# Fitting a nanobody to an acidic, partly hydrophobic surface

The acyl carrier protein of *Fructilactobacillus fructivorans* posed a mixed chemical problem. At this site, hydrophobic side chains on helices and loops lay among carboxylates. Burying the former is generally favorable, whereas taking water from the latter is costly unless a polar partner replaces it.

Target sequence: MDREIVFKKVAEITSNRFKVPVDKVTDDLNFTNDLGADFIDMAGFIVELEDEFGDVFTSENTENISDVSDLVDVIIRDTDPKSKKHISKK

Starting nanobody: QVQLQESGGGLVQAGGSLRLSCAASGHLTLRTVIGWFRQAPGKEREFVGAILFYAGFTSYADSVKDRFTISRDNAKNTVYLEMNNLKPEDTAVYYCAAANATGEDVEPPSLWDYWGQGTQVTVSS

Here is the predicted structure of the unmutated complex.
């Protein structure tokens, strides 16, 4: 997927859920330190992200998801789009 | 679609520490939650804590907060429960479980789709 398109979608969802202006959502915006996100906040955010992008498998890398760039990079690298589930059936 | 195997249970003296492992395999995604539950004799399964498998955010029951820590090694698809300052009331069968996140509370056991077989932890006084 195109990174700029993914970033824009992630930024819109971040803006809406965490009540920040979308133009303040940058690659280095930190979910804990800048937004104060806890487990429930992130769980709901992730549900909305997977509704948008489909299943996201992470690679074998051990990276944490701390900022917006981490999330965008995971989505680009390891996305399993929702339509893929329907297409892969035999 | 997710398979779970606990290990690391045993007998430990009060005040001691023990680390449990939960090896996970199958269909793991960004919304996968791994949780720990425990069941003491004659009691219902109770929530201990949970982790968003890939994002790493955790939640704990008040009864174990400050004594238990959940962590993960994503390269090994393994979640750990580190239990410190153990007490006799921590004696139970410990289960790991998996669910897809919903954005709602995770404490009810009925919300979890996949379960391990359990590992016994016994804390002697």
């Amino acid at each position: 997927m195109d990174r700029e398109i993914v970033f824009k979608k992630v930024a819109e969802i971040t803006s809406n859920r965490f009540k920040v202006p979308v133009d303040k959502v940058t690659d280095d915006l930190n979910f804990t330190n800048d937004l104060g996100a806890d487990f429930i906040d992130m769980a709901g955010f992730i549900v909305e992200l997977e509704d948008e992008f489909g299943d996201v498998f992470t690679s074998e890398n051990t990276e944490n998801i701390s900022d917006v760039s981490d999330l965008v990079d995971v989505i680009i690298r390891d996305t399993d789009p929702k339509s893929k589930k329907h297409i892969s059936k035999k | 679609q997710v398979q779970l195997q606990e290990s690391g249970g045993g007998l430990v003296q009060a005040g001691g520490s023990l680390r449990l492992s939960c090896a996970a395999s199958g269909h793991l995604t960004l919304r996968t939650v791994i949780g720990w539950f425990r069941q003491a004799p004659g009691k219902e399964r109770e929530f201990v804590g949970a982790i968003l498998f890939y994002a790493g955010f955790t939640s704990y029951a008040d009864s174990v907060k400050d004594r238990f820590t959940i962590s993960r090694d994503n390269a090994k698809n393994t979640v750990y429960l580190e239990m410190n300052n153990l007490k006799p009331e921590d004696t139970a069968v410990y289960y790991c479980a998996a669910a897809n996140a919903t954005g709602e509370d995770v404490e009810p056991p009925s919300l979890w789709d996949y379960w391990g077989q359990g590992t016994q932890v016994t804390v002697s006084s």

All structures and effects on binding described here were computed by a prediction model, not measured in a laboratory. Numbering is sequential along each chain and follows no antibody scheme. Every edit was made to the binder, on the best design so far, called the current lead.

## 1. I51→T, F57→L, G103→I

In CDR2, I51 grazed target F39, and F57 lay against target D38, F39 and M42. In CDR3, G103 skimmed the target helix from I40 to V47. The variant was predicted to bind less avidly than the starting design, which remained the current lead.

L57 kept the same partners, T51 still grazed target F39, and I103 made no lasting contact. Leucine may have covered the patch less fully than a ring, but that edit was not isolated.

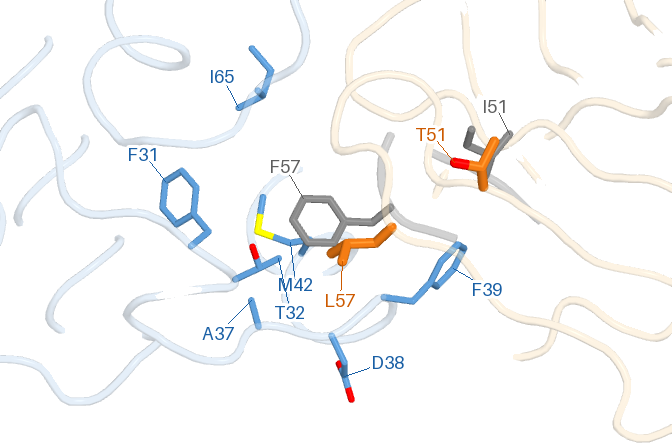
F57→L and I51→T near target D38, F39 and M42, with old side chains gray, new ones orange and target residues blue. Throughout, dashed lines are the polar contacts of just the one model drawn; the description keeps to bonds found in a majority of the models.

## 2. L28→F, F53→Y, Y54→F, N100→R

L28 in CDR1 brushed target F57, Y54 in CDR2 hydrogen-bonded to target T58, and F53 and N100 had no stable partners. Set against the current lead, the variant was modelled as a stronger binder, and all four edits were carried forward.

R100 formed salt bridges with target E50 and D55, while F54 stayed against target T58 without the hydrogen bond. Charge pairing plausibly helped, although credit could not be divided.

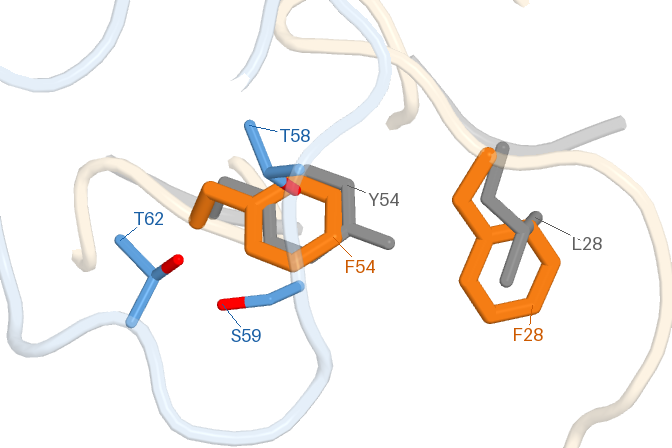
Y54→F and L28→F near target T58, S59 and T62.

## 3. T29→Y, R31→A, F54→K, T102→F

T29 hydrogen-bonded to target E50, R31 lay across target I46, V47 and E50, F54 met target T58, and T102 grazed target V47. The prediction was a large regression from the current lead.

Y29 lost the hydrogen bond and A31 lost contact. K54 formed a salt bridge with target E50, apparently too little compensation for a loosened CDR1.

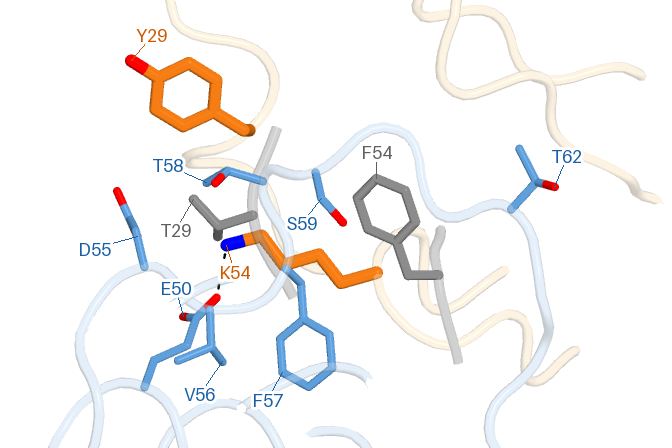
F54→K and T29→Y near target E50, D55, F57 and T58.

## 4. L30→F

L30 in CDR1 bonded through its backbone to target E50 and V56, and touched target V56, T58 and V74. The variant was expected to bind less avidly than the current lead.

F30 reached target I46, I65 and L71, but binder positions 29 and 30 both lost their hydrogen bonds to target E50. The ring probably displaced the loop.

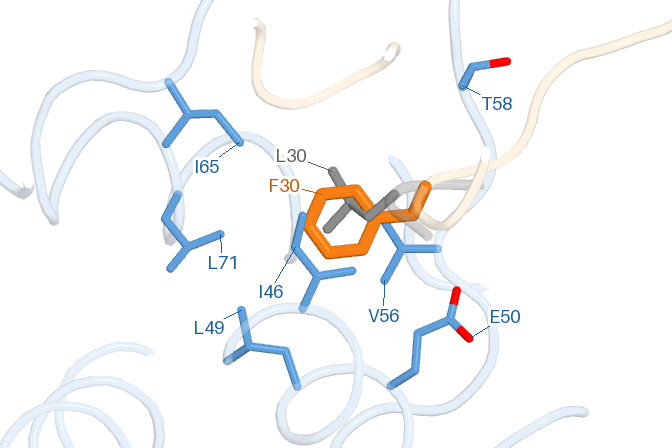
L30→F among target I46, E50, V56, I65 and L71.

## 5. A55→I

A55 in CDR2 scarcely reached target I46, N64 and I65. Compared with the current lead, the variant was a stronger predicted binder, and the edit was kept.

I55 nestled against target F31, M42, I46 and I65, and binder F57 gained target F31 and T32. The larger aliphatic side chain likely filled a hydrophobic hollow that alanine had left open.

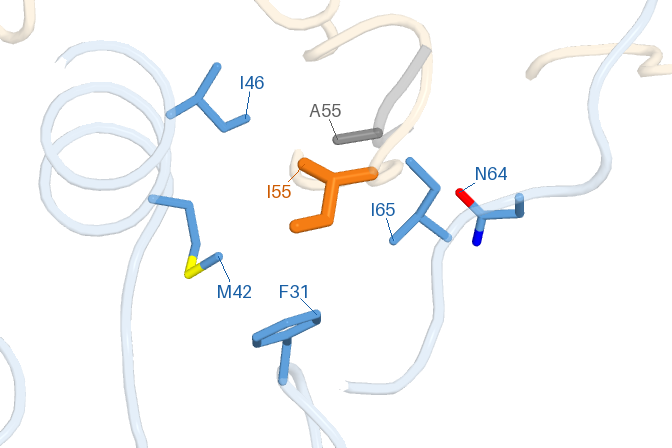
A55→I among target F31, M42, I46 and I65.

## 6. V33→Y

V33 in CDR1 rested on target F39. In computed binding, the variant was a step back from the current lead.

Y33 added target A43, but binder L30 lost target L71 and binder I55 lost target F31. Extra bulk here may have lifted those side chains from their seats.

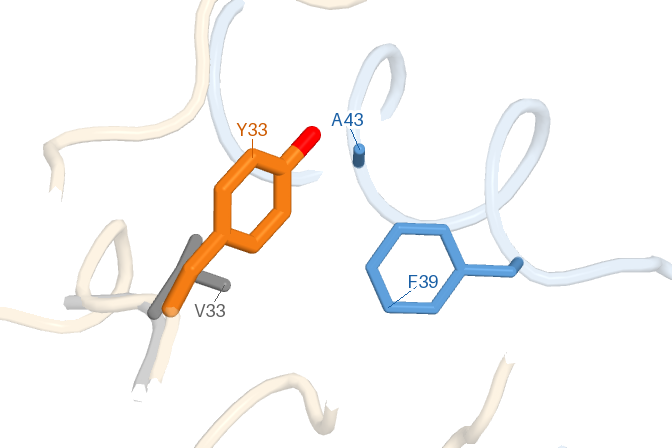
V33→Y beside target F39 and A43.

## 7. R31→F, V33→L, A50→I, L52→W

R31 covered target I46, V47 and E50. V33, A50 and L52 surrounded target F39, with L52 also meeting target M42, A43 and I46. The variant was predicted to bind far less avidly than the current lead.

No reliable pose emerged, so new contacts could not be read. Crowding against the helix was one possible cause.

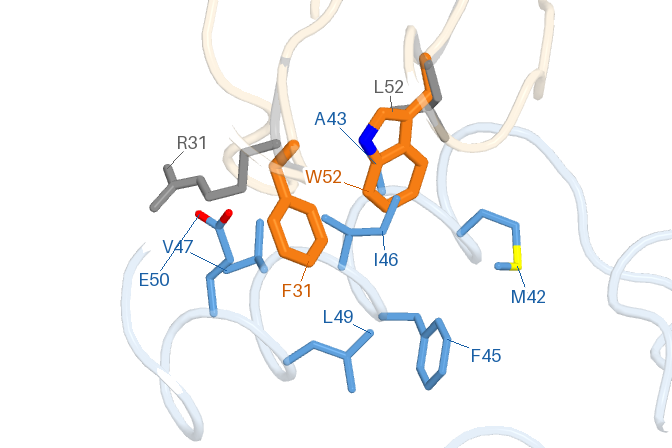
R31→F and L52→W, overlaid on the earlier design's pose, near target M42, I46, V47 and E50.

## 8. I51→V, D105→E, V106→L

I51 brushed target F39; in CDR3, D105 brushed target I40 and V106 rested on target F39. Set against the current lead, the variant was modelled as a stronger binder, and all three edits were carried forward.

E105 settled against target I40, while L106 left target F39. Binder G26 and F28 engaged target N61, though hydrogen bonds to target T58 and T62 were lost. Glutamate's reach or the rearranged loop contacts may have helped.

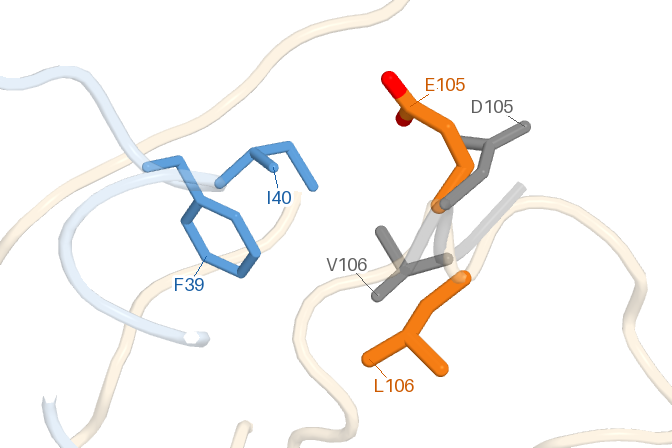
D105→E and V106→L near target F39 and I40.

## 9. F28→R, Y53→H, S59→H

F28 and Y53 both touched target N61, Y53 also bonding to its backbone, and binder S59 met target F39. The predicted result was a steep decline from the current lead.

R28 bonded to the backbone of target T58 and S59, H53 lost contact, and H59 stayed on target F39. Binder G26 and F54 also released target N61, suggesting that the hold on this loop mattered.

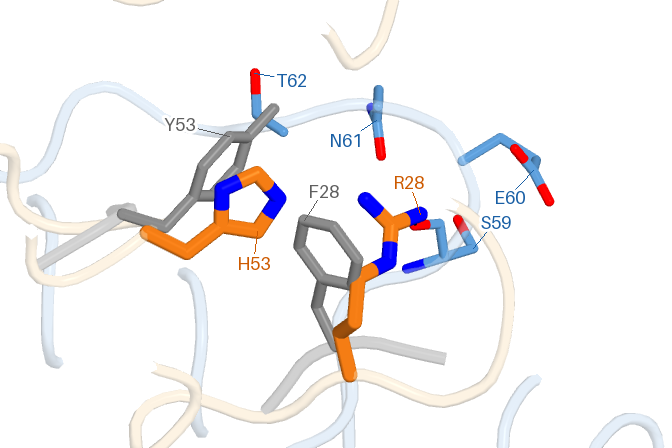
F28→R and Y53→H near target S59, E60 and N61.

## 10. R31→S, F54→D, T102→A

R31 spanned target I46, V47 and E50, and T102 grazed target V47. F54 by now touched target T58, N61, E63 and I65, pairing backbones with the last. The variant was expected to bind much less avidly than the current lead.

S31 hydrogen-bonded to target E50 and D54 to target T58, but neither kept its hydrophobic partners. Lost packing and added negative charge beside an acidic loop were plausible causes.

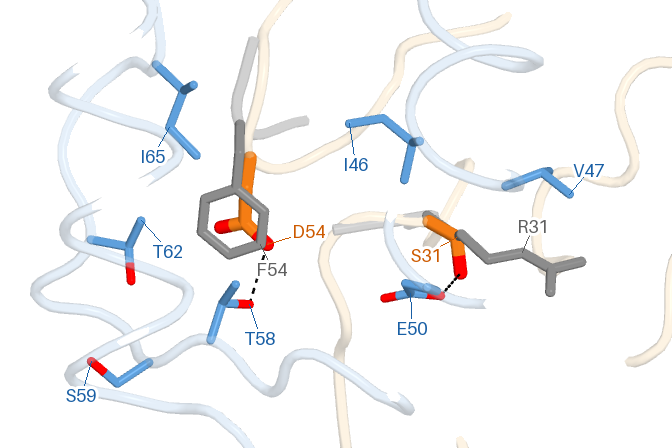
F54→D and R31→S near target I46, E50, T58 and I65.

## 11. L30→N

L30 sat against target E50, V56 and L71. Relative to the current lead, the variant was a far weaker predicted binder.

N30 hydrogen-bonded to the backbone of target G54, V56 and F57 and no longer reached target L71. Since asparagine is close to leucine in size, this single edit pointed to a need for hydrophobic burial.

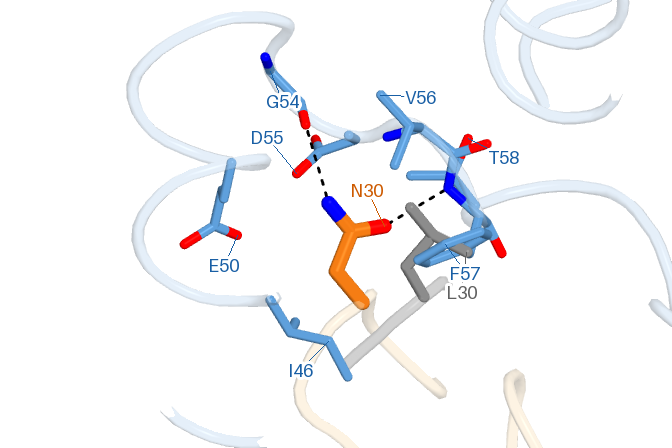
L30→N near target E50, G54, V56 and F57.

## 12. R31→I, F54→K, S59→F, E104→N

R31 lay on the target helix and F54 along the target loop from T58 to I65. Binder S59 met target F39, and E104 skimmed target I40. The computed outcome was a large regression from the current lead.

The variant could not be placed with confidence, so contacts offered no explanation.

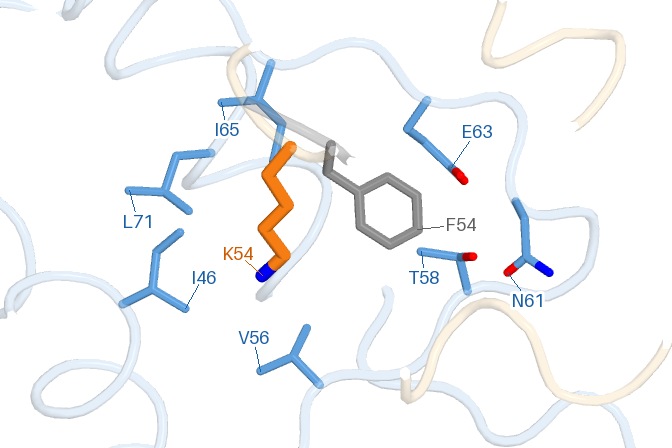
F54→K, overlaid on the earlier design's pose, near target T58, N61, E63 and I65.

## 13. E104→D

E104 in CDR3 made only glancing contact with target I40. The variant was predicted to bind about as well as the current lead and was not adopted.

D104 touched the same residue just as lightly. Shortening a peripheral side chain while keeping its charge presumably disturbed little.

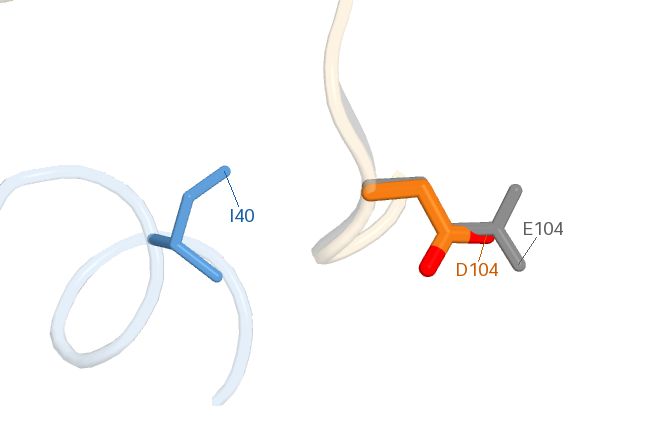
E104→D beside target I40.

## 14. F57→Y

Binder F57 covered target F31, T32, A37, D38, F39 and M42. Set against the current lead, the variant was modelled as a weaker binder.

Y57 kept those partners and hydrogen-bonded to the backbone of target F31, while binder T29 lost target D55. The contacts did not clearly explain this; stripping water from the hydroxyl may have cost more than its bond returned.

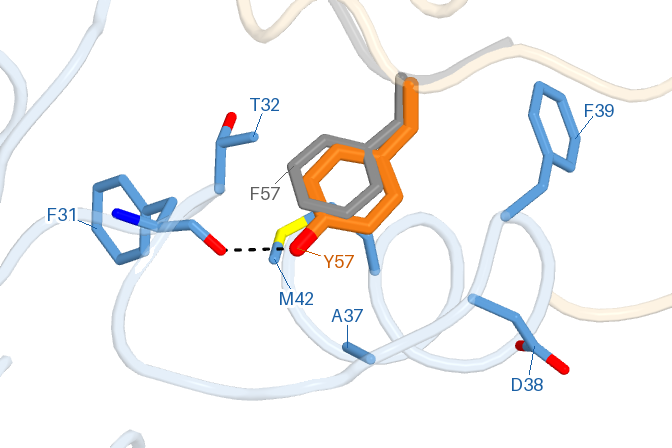
F57→Y among target F31, T32, F39 and M42.

## 15. F28→L, F54→V, A101→I

F28 touched target N61, F54 stretched along the same loop, and A101 met target A43. Predicted binding fell far below that of the current lead.

V54 retained only target T58, L28 bonded to that residue through its backbone, and I101 added target V47. Binder G26 and Y53 released target N61, so a loosened loop probably outweighed the gains.

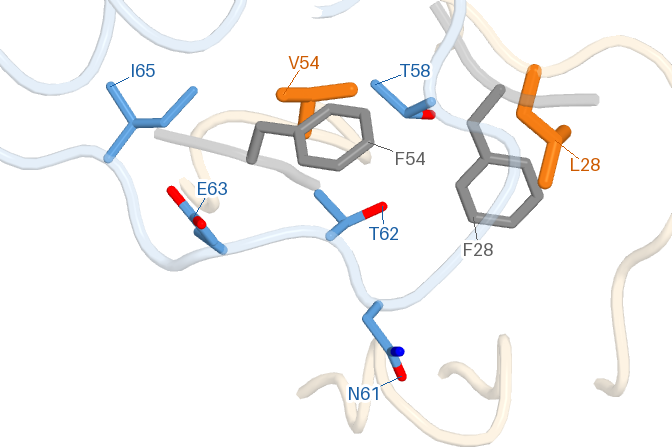
F54→V and F28→L near target T58, N61 and I65.

## 16. L30→Y, A50→F, G103→T

L30 held target E50, V56 and L71, A50 met target F39, and G103 skimmed the helix. The variant was expected to bind far less avidly than the current lead.

Y30 touched target I46 and V56 but lost its backbone hydrogen bonds, while F50 and T103 found no new partners. As in trial 4, a ring at position 30 may have fitted poorly.

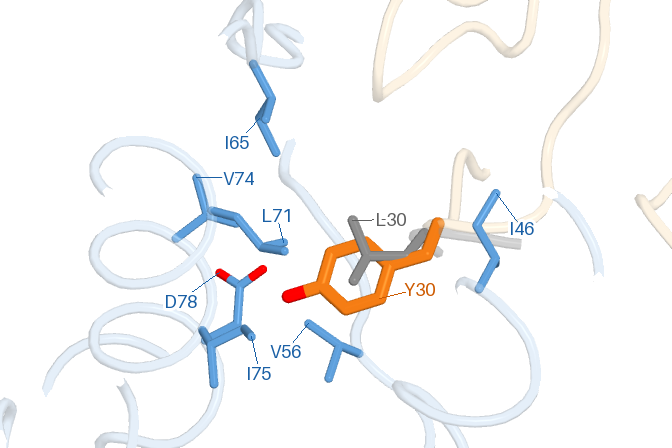
L30→Y near target I46, V56 and L71.

## 17. G26→S, L30→I, Y53→F

G26 and Y53 hydrogen-bonded to target N61, and the L30 backbone to target E50 and V56. Compared with the current lead, the variant was a much weaker predicted binder.

All those bonds disappeared. S26 and F53 lost contact, and I30 lay against target I46 and E50. The missing hydroxyl, reduced flexibility at position 26 and altered branching at position 30 could each have contributed.

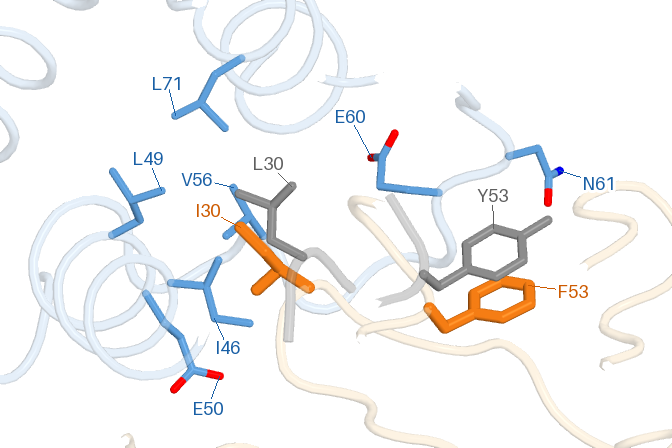
L30→I and Y53→F near target I46, E50, V56 and N61.

## 18. F28→W, T29→D, L30→R, T102→H

F28 met target N61, T29 and L30 bonded to target E50, and T102 grazed target V47. The modelled result was a severe regression from the current lead.

The binder shifted, and of the edited residues only R30 kept steady contact, including a salt bridge with target E50. Charges likely suited neither position 29, beside target carboxylates, nor the hydrophobic seat of position 30.

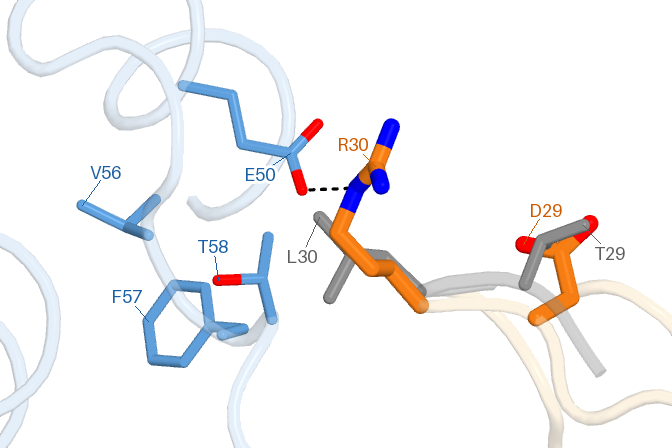
L30→R and T29→D near target E50, V56 and F57, with the old binder overlaid on the new pose.

## 19. F28→L, I55→A, T102→S

F28 touched target N61, I55 sat among target F31, M42 and I65, and T102 brushed target V47. The variant was predicted to bind far less avidly than the current lead.

A55 paired backbones with target I65 but gave up the hydrophobic packing, and L28 left target N61. Trial 5 suggested that the emptied hollow explained at least part of the loss.

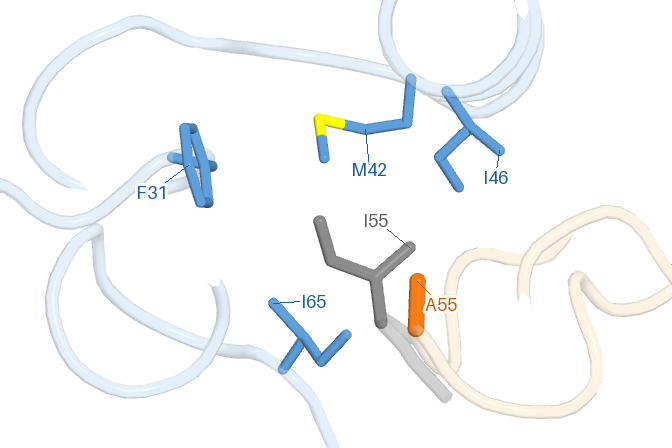
I55→A among target F31, M42, I46 and I65.

## What this target wanted

The best design came from trial 8. It carried L28→F, I51→V, F53→Y, Y54→F, A55→I, N100→R, D105→E and V106→L, and was predicted to bind far better than the start, with a confidently modelled interface.

Final sequence: QVQLQESGGGLVQAGGSLRLSCAASGHFTLRTVIGWFRQAPGKEREFVGAVLYFIGFTSYADSVKDRFTISRDNAKNTVYLEMNNLKPEDTAVYYCAAARATGEELEPPSLWDYWGQGTQVTVSS

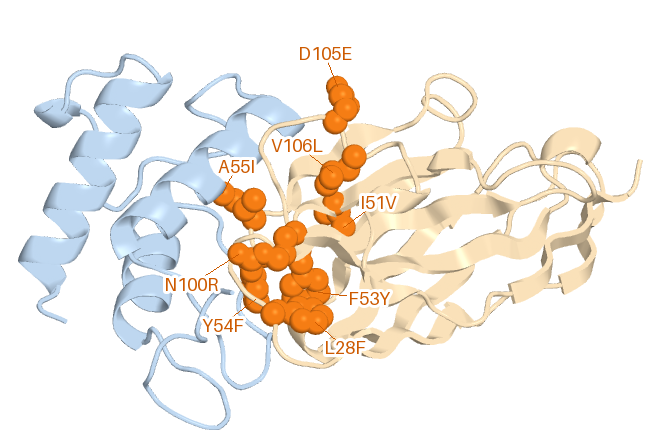
The final complex, with the target pale blue, the binder pale orange and side chains that differ from the start as orange spheres.

The predictions favored hydrophobic side chains of closely matched size. Single edits supported leucine at binder position 30 against target V56 and L71, isoleucine at 55 against target F31, M42 and I65, and valine at 33 and phenylalanine at 57 around target F39.

Combined edits gave less certain support to binder G26, F28, Y53 and F54 along the target loop around N61, and to binder T29 and R31 beside target E50. The same held for compact A50 and aliphatic L52 on target F39, and for positively charged R100 opposite target D55.

The predictions disfavored aromatic or polar replacements at position 30, extra bulk around target F39, and variants with a small or charged residue at 54. New hydrogen bonds and salt bridges did not rescue designs that gave up established packing.